Student: Which surface of the target does this minibinder cover?

Tutor: The target is a DinB superfamily protein from Bacillales. The binder covers a mostly helical face, formed by the target's first helix and one near its C-terminus, with a little strand alongside. All structures and binding effects here are computed, and none is measured.

Student: Here are the sequences.

Target: MEMILLQELYRRFTTIKQQGDEMLTEIAESALTWQPNKDSNSVSILIKHLHGNMLSRATNFLHTDGEKPTRNRSAEFYNDISSKKELLALWQEGWDRLLAMLQNLRPYDVHKYVALRGEQISVIEALTRMLVHYSEHVGQIIYITKLKRS

Starting binder: SRRERKRRFIRELAALAAENGKKGNPRYSQVALLMAYLVRESDGDFSEVLKIAREANKTNDEEKYVEAFRLALDILSRQ

Folding the sequences together gives this model.
Amino acid sequence: MEMILLQELYRRFTTIKQQGDEMLTEIAESALTWQPNKDSNSVSILIKHLHGNMLSRATNFLHTDGEKPTRNRSAEFYNDISSKKELLALWQEGWDRLLAMLQNLRPYDVHKYVALRGEQISVIEALTRMLVHYSEHVGQIIYITKLKRS
Amino acid sequence: SRRERKRRFIRELAALAAENGKKGNPRYSQVALLMAYLVRESDGDFSEVLKIAREANKTNDEEKYVEAFRLALDILSRQ
Repeated sequence: MEMILLQELYRRFTTIKQQGDEMLTEIAESALTWQPNKDSNSVSILIKHLHGNMLSRATNFLHTDGEKPTRNRSAEFYNDISSKKELLALWQEGWDRLLAMLQNLRPYDVHKYVALRGEQISVIEALTRMLVHYSEHVGQIIYITKLKRS
Repeated sequence: SRRERKRRFIRELAALAAENGKKGNPRYSQVALLMAYLVRESDGDFSEVLKIAREANKTNDEEKYVEAFRLALDILSRQ
């Protein structure tokens, strides 16, 4: 059961990453900071937020709190970029770290408990929460990119 | 209403989790609670998830629990 649960989650993470990869290949650099309205994130903000979250959750996943004290979350929400190339490097780094962490998990880790902002949750719940969260933000990236093109 | 249906799905999956806890099956209990979490995150129809989860619980069938979980994830991804 546990091996198949991990394999299923890994497959779904790679699927949503690939959907984002395809969308980000075509996006113009000038569109990366475009906001649909004043209350919406841009693609640049969403990528920086995903990157910061992935590094925070995935680094030493089994042994440290998923919210690292070194994370500068507020900086993720500045609507700026250095370049498309550098922004996409953050995208790739975040996913590489997450997927490497997932590949190192064993079936017996699935029911262990990890901390997130001091709350104890099972590994499998933590992973599923990440999948839901990242799916939402990848969906937002796709929507904003399509909306900008029309 | 969709809100009433959602509450019903969550309540029934929580009941399956509690039943598995009483049977000494904490692994199945965790999977049932995980599916309840996925119901909370979606407005989809989880009737088939619940049907498969109940069958899995009656027969202690790990493969059916995985099937139910896959279906719950599929429903969420259609949103």

Where do they meet?

Tutor: Binder helix 2 runs from the target's M1, H111 and Y113 across I124, T128 and V132. Binder helix 4 lies along the target's first helix, from M1 to R12, and also reaches V132. Each mutant is made from, and compared with, the best design so far, which we call the template.

Student: What happens with Q30E, L34A and R70L?

Tutor: The mutant ranks about level, so the template stays. In helix 2, E30 keeps a hydrogen bond to target H111, loses the one to Y113, and rests against Y113 and S122. The small A34 holds on to target I124 but gives up E125 and T128. In helix 4, L70 still touches target E8, without arginine's salt bridge to it or hydrogen bond to the R12 backbone.

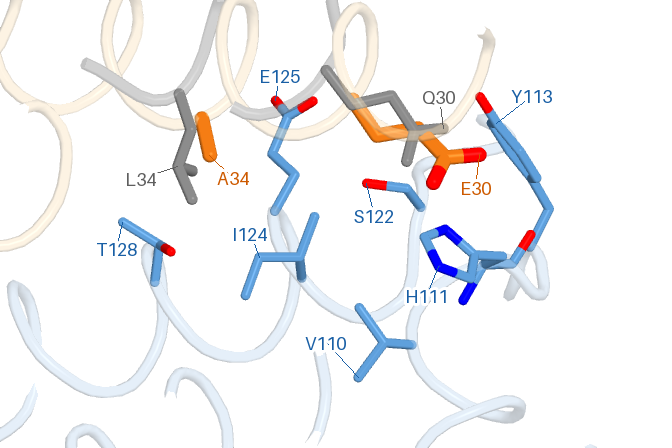
Q30E and L34A near target H111, Y113 and I124, with old side chains in gray, new ones in orange and target residues in blue. Dashes in these pictures mark polar contacts in a single prediction; the text counts only contacts that most of the models share.

Student: And Q30E and L34A together with L76Y?

Tutor: That ranks far higher and becomes the template. E30 hydrogen-bonds to both H111 and Y113 of the target and touches S122, while A34 again meets only I124. In helix 4, the larger Y76 keeps leucine's contact with target V132 and extends to S135. The previous mutant shares two swaps, so the difference may come from adding tyrosine, retaining R70, or both.

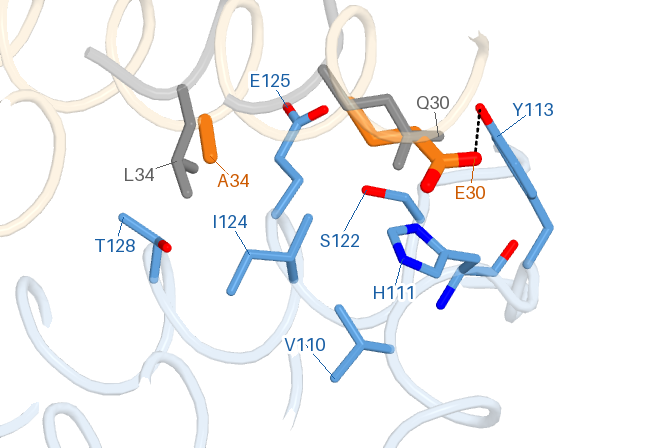
Q30E and L34A beside target H111, Y113, S122 and I124.

Student: What does Y37H do?

Tutor: The ranking hardly moves, and Y37 stays. Histidine at this helix 2 position keeps tyrosine's contacts with target R129 and V132 and adds T128. Either ring seems able to cover this patch.

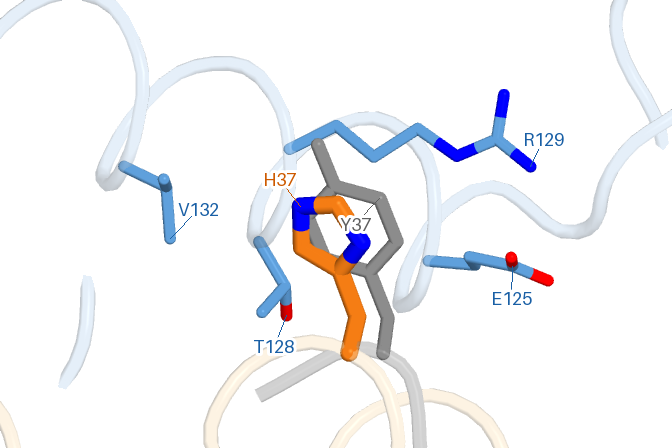
Y37H with target T128, R129 and V132.

Student: How about E41K, a turn further along?

Tutor: It is more likely to bind, by the model, and joins the template. Both side chains lie against target V132, but glutamate puts a negative charge near target E136. Lysine forms no new salt bridge, so relief of that repulsion is the likely explanation.

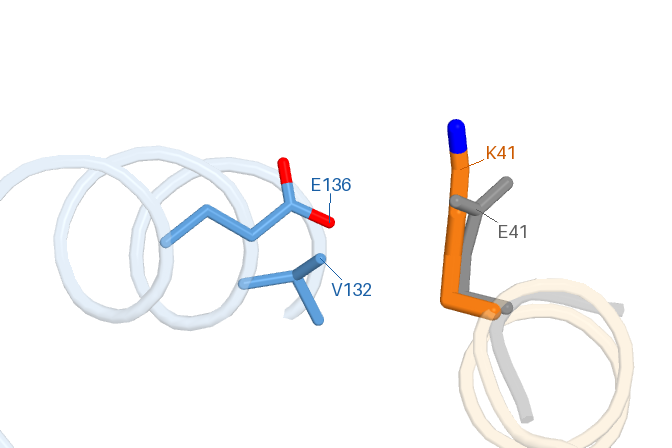
E41K near target V132 and E136.

Student: What if Y37F comes with K41P?

Tutor: The pair ranks lower and is dropped. F37 trades target V132 for E125 while keeping R129, and P41 loses V132 too. Proline also lacks the backbone NH that a helix uses for hydrogen bonding. Either swap could be responsible.

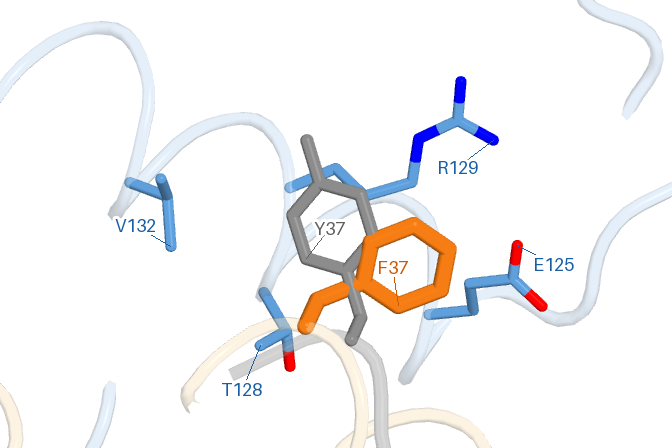
Y37F among target E125, T128, R129 and V132.

Student: And K22R, in helix 1?

Tutor: It ranks much the same, so lysine remains. Neither side chain makes lasting contact with the target, and the charge is conserved. Binder Y76 loses a hydrogen bond to the target's V132 backbone, with no evident cost.

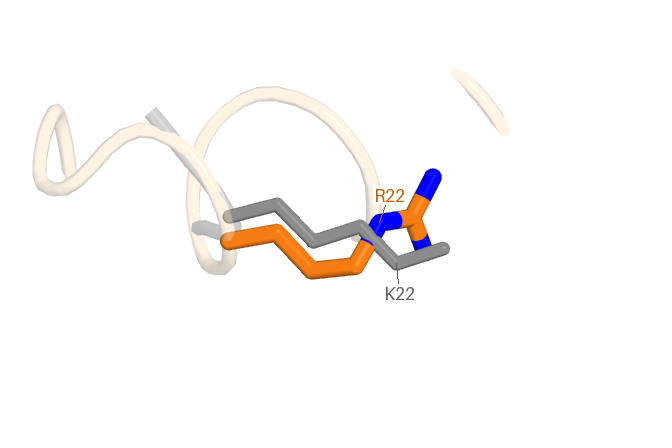
K22R, with no target residue close enough to draw.

Student: What comes of E62D with Y65L?

Tutor: This mutant ranks higher, and both swaps enter the template. They sit in helix 4 by target M1. The shorter D62 preserves that contact, and L65 nestles against the methionine, which tyrosine only grazes. Leucine may fit its flexible, nonpolar side chain better, though neither swap is tested alone. The gain comes even as binder Y28 and V31 lose M1 and binder R40 nears the like-charged target R129.

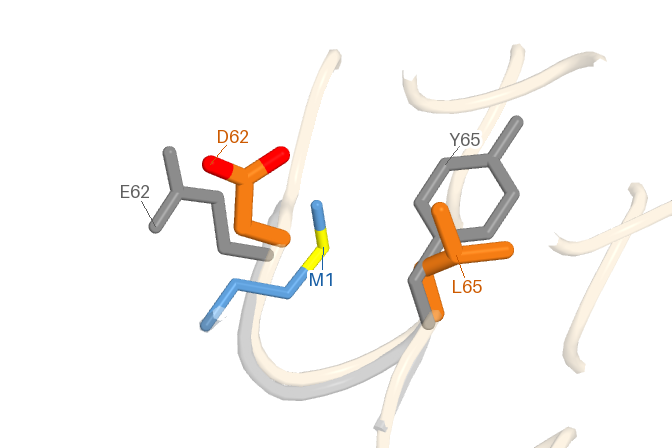
E62D and Y65L around target M1.

Student: What about A34N and K41H?

Tutor: They rank far lower, and neither is kept. N34 retains target I124 and adds a hydrogen bond to T128, while H41 stays on V132. However, binder E30 loses its close fit against target Y113 and S122. A larger, polar residue at 34 may shift the helix, but histidine's share of the loss is unknown.

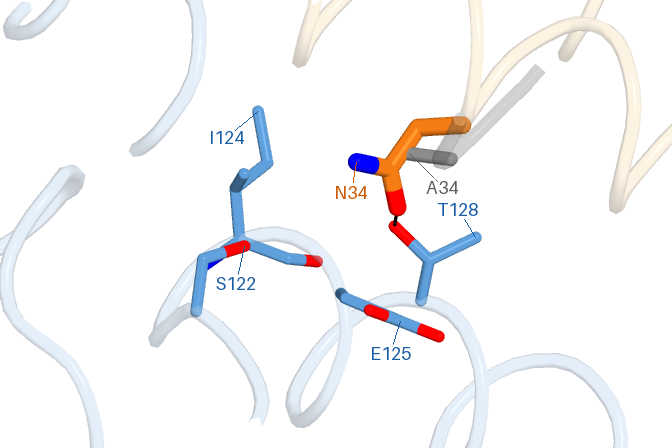
A34N beside target I124, E125 and T128.

Student: How does L38N with V66H fare?

Tutor: By the model it is far less likely to bind, so the template stands. In the template, L38 of helix 2 touches target T128, and V66 of helix 4 sits against target M1, I4 and L5. The mutant's placement is too uncertain to read contacts from. Putting polar groups at these nonpolar positions plausibly disrupts the fit.

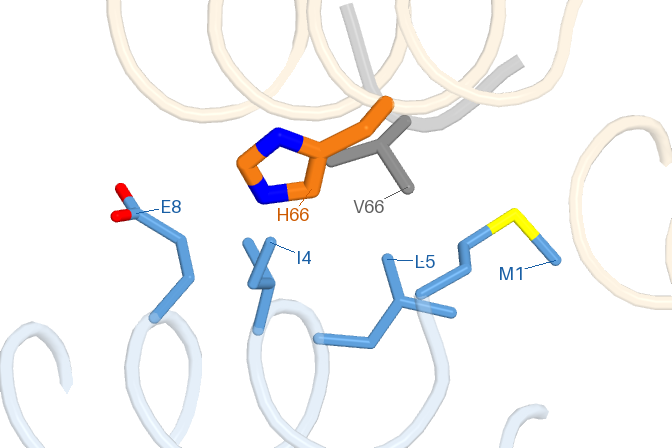
V66H with target M1, I4, L5 and E8.

Student: And L38F with V66L at those same positions?

Tutor: This also ranks far lower and is discarded. F38 reaches beyond target T128 to L131 and V132, and L66 has the same partners as valine. Meanwhile, binder E30 loses its hydrogen bond to target H111, and binder A34 leaves target I124. The extra bulk may displace helix 2, so being nonpolar does not appear sufficient.

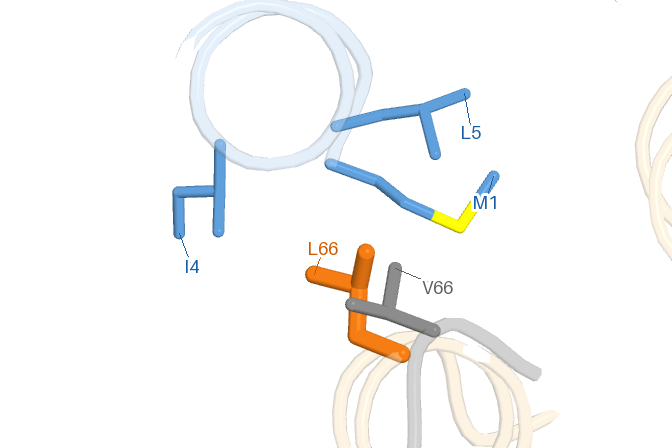
V66L against target M1, I4 and L5.

Student: What do R3E, D62E and R70L do together?

Tutor: They rank far lower, and none carries forward. Position 3, in helix 1, is off the interface either way. E62 only brushes target M1, and binder L65 loses that contact. L70 touches target E8 as arginine does, but offers the acid no positive charge. A looser hold on M1 could matter, as could the more negative binder, and these swaps cannot be separated.

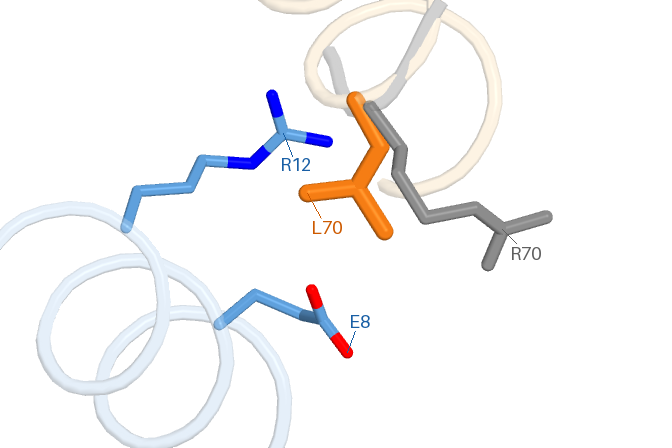
R70L near target E8 and R12.

Student: What about E30L alone?

Tutor: It is far less likely to bind, by the model, so E30 stays. Leucine still lies against target Y113 and S122, but cannot make glutamate's hydrogen bonds to H111 and Y113. As a single swap, it is good evidence that this site favors a polar partner.

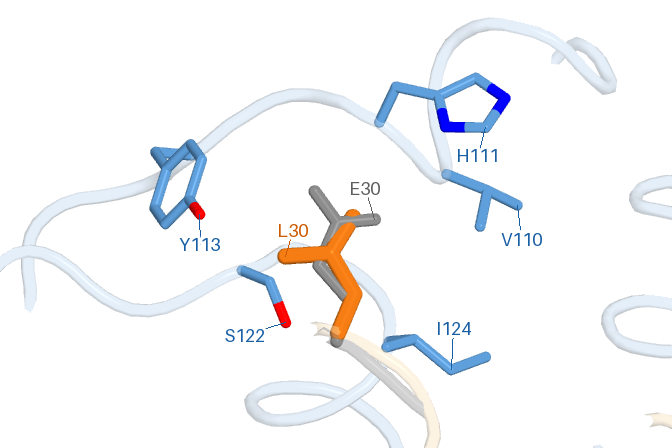
E30L beside target H111, Y113 and S122.

Student: And L33V with D62E?

Tutor: The mutant ranks lower and is set aside. In helix 2, leucine and valine both just skim target E125, and E62 touches target M1 as aspartate does. These contacts do not explain the drop. Both mutants that restore E62 rank lower, which hints at a preference for aspartate, but each carries other swaps.

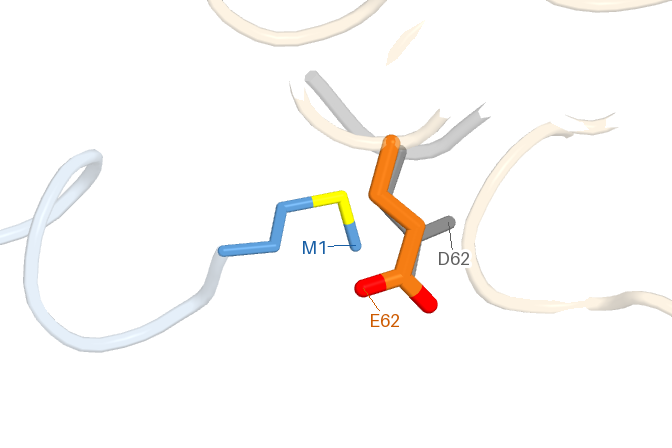
D62E next to target M1.

Student: What does N57K do, in helix 3?

Tutor: It ranks lower, so N57 remains. Neither residue settles against the target. Yet binder R27 loses its salt bridge to target E2 and its contact with H111, and binder E30 loses its hydrogen bond to target Y113. The effect seems indirect, and its route is unclear.

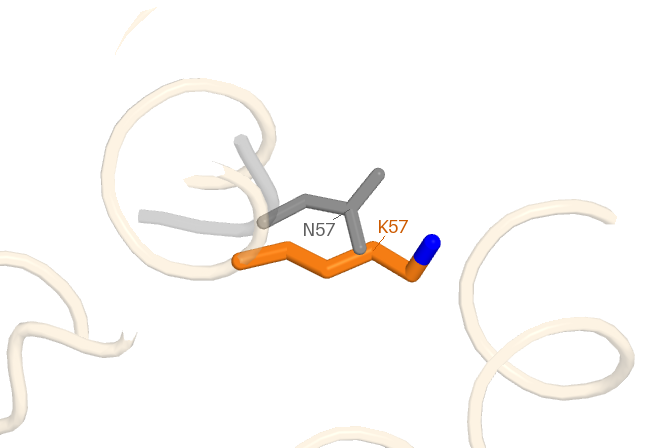
N57K, with no target residue within drawing range.

Student: How about V31T?

Tutor: The model finds it less likely to bind, and valine stays. In helix 2, V31 lightly touches target L5, while threonine grazes both L5 and I124. Their shapes are similar, so the cost may come from placing a hydroxyl among nonpolar neighbors.

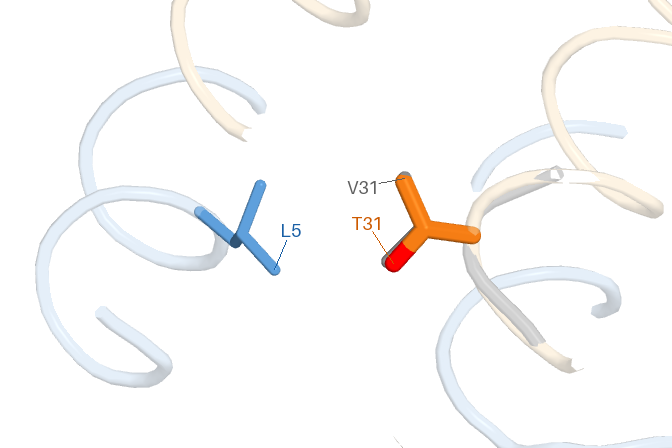
V31T near target L5.

Student: And L73Q?

Tutor: It ranks far lower and is not kept. This helix 4 leucine lies against target R12. Glutamine keeps that contact and even adds a hydrogen bond, although binder E30 loses its bond to target Y113. Leucine probably suits the carbon stretch of the arginine side chain, and the new bond may not repay the cost of partly burying an amide.

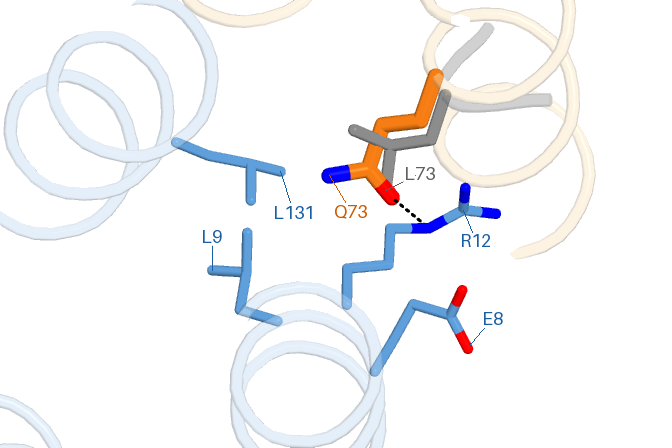
L73Q with target E8, L9, R12 and L131.

Student: Which design ranks highest overall?

Tutor: The one carrying Q30E, L34A, E41K, E62D, Y65L and L76Y. It ranks far higher than the start, and its interface is predicted with confidence.

Its sequence is: SRRERKRRFIRELAALAAENGKKGNPRYSEVALAMAYLVRKSDGDFSEVLKIAREANKTNDDEKLVEAFRLALDIYSRQ

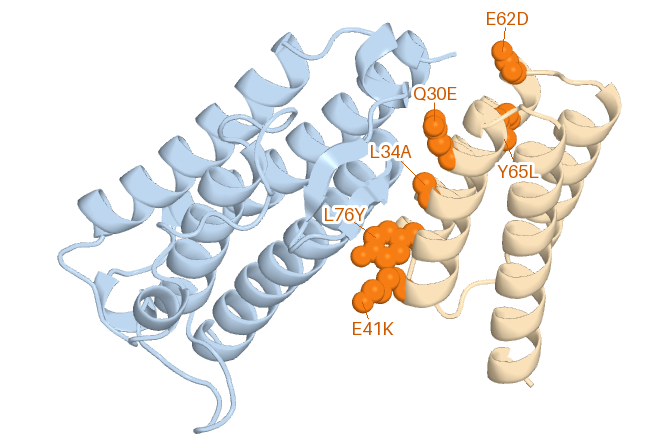
The whole final complex, with the target in pale blue, the binder in pale orange and side chains that differ from the start as orange spheres.

Student: So what does this target want from a binder?

Tutor: Along helix 2, the predictions favor a hydrogen-bonding side chain such as E30 facing target H111 and Y113, a nonpolar V31, and lysine over glutamate at 41, near target E136. Tyrosine or histidine serves at 37, over target R129 and V132. The small A34 and medium-sized L38 fit against target I124 and T128, though the evidence there comes from combined swaps.

Along helix 4, they favor a nonpolar stripe: L65, V66 and F69 over the target's M1, I4, L5 and L9, then L73 against target R12. D62 beside target M1 and Y76 on target V132 belong to favored combinations. Binder R27 and D74 form salt bridges with target E2 and R12, but are never swapped.

The predictions argue against leucine at 30, an acid at 41 and polar replacements at 31 or 73. Less certainly, they disfavor proline at 41 and bulkier or polar residues at 34, 38 and 66, even where these add contacts.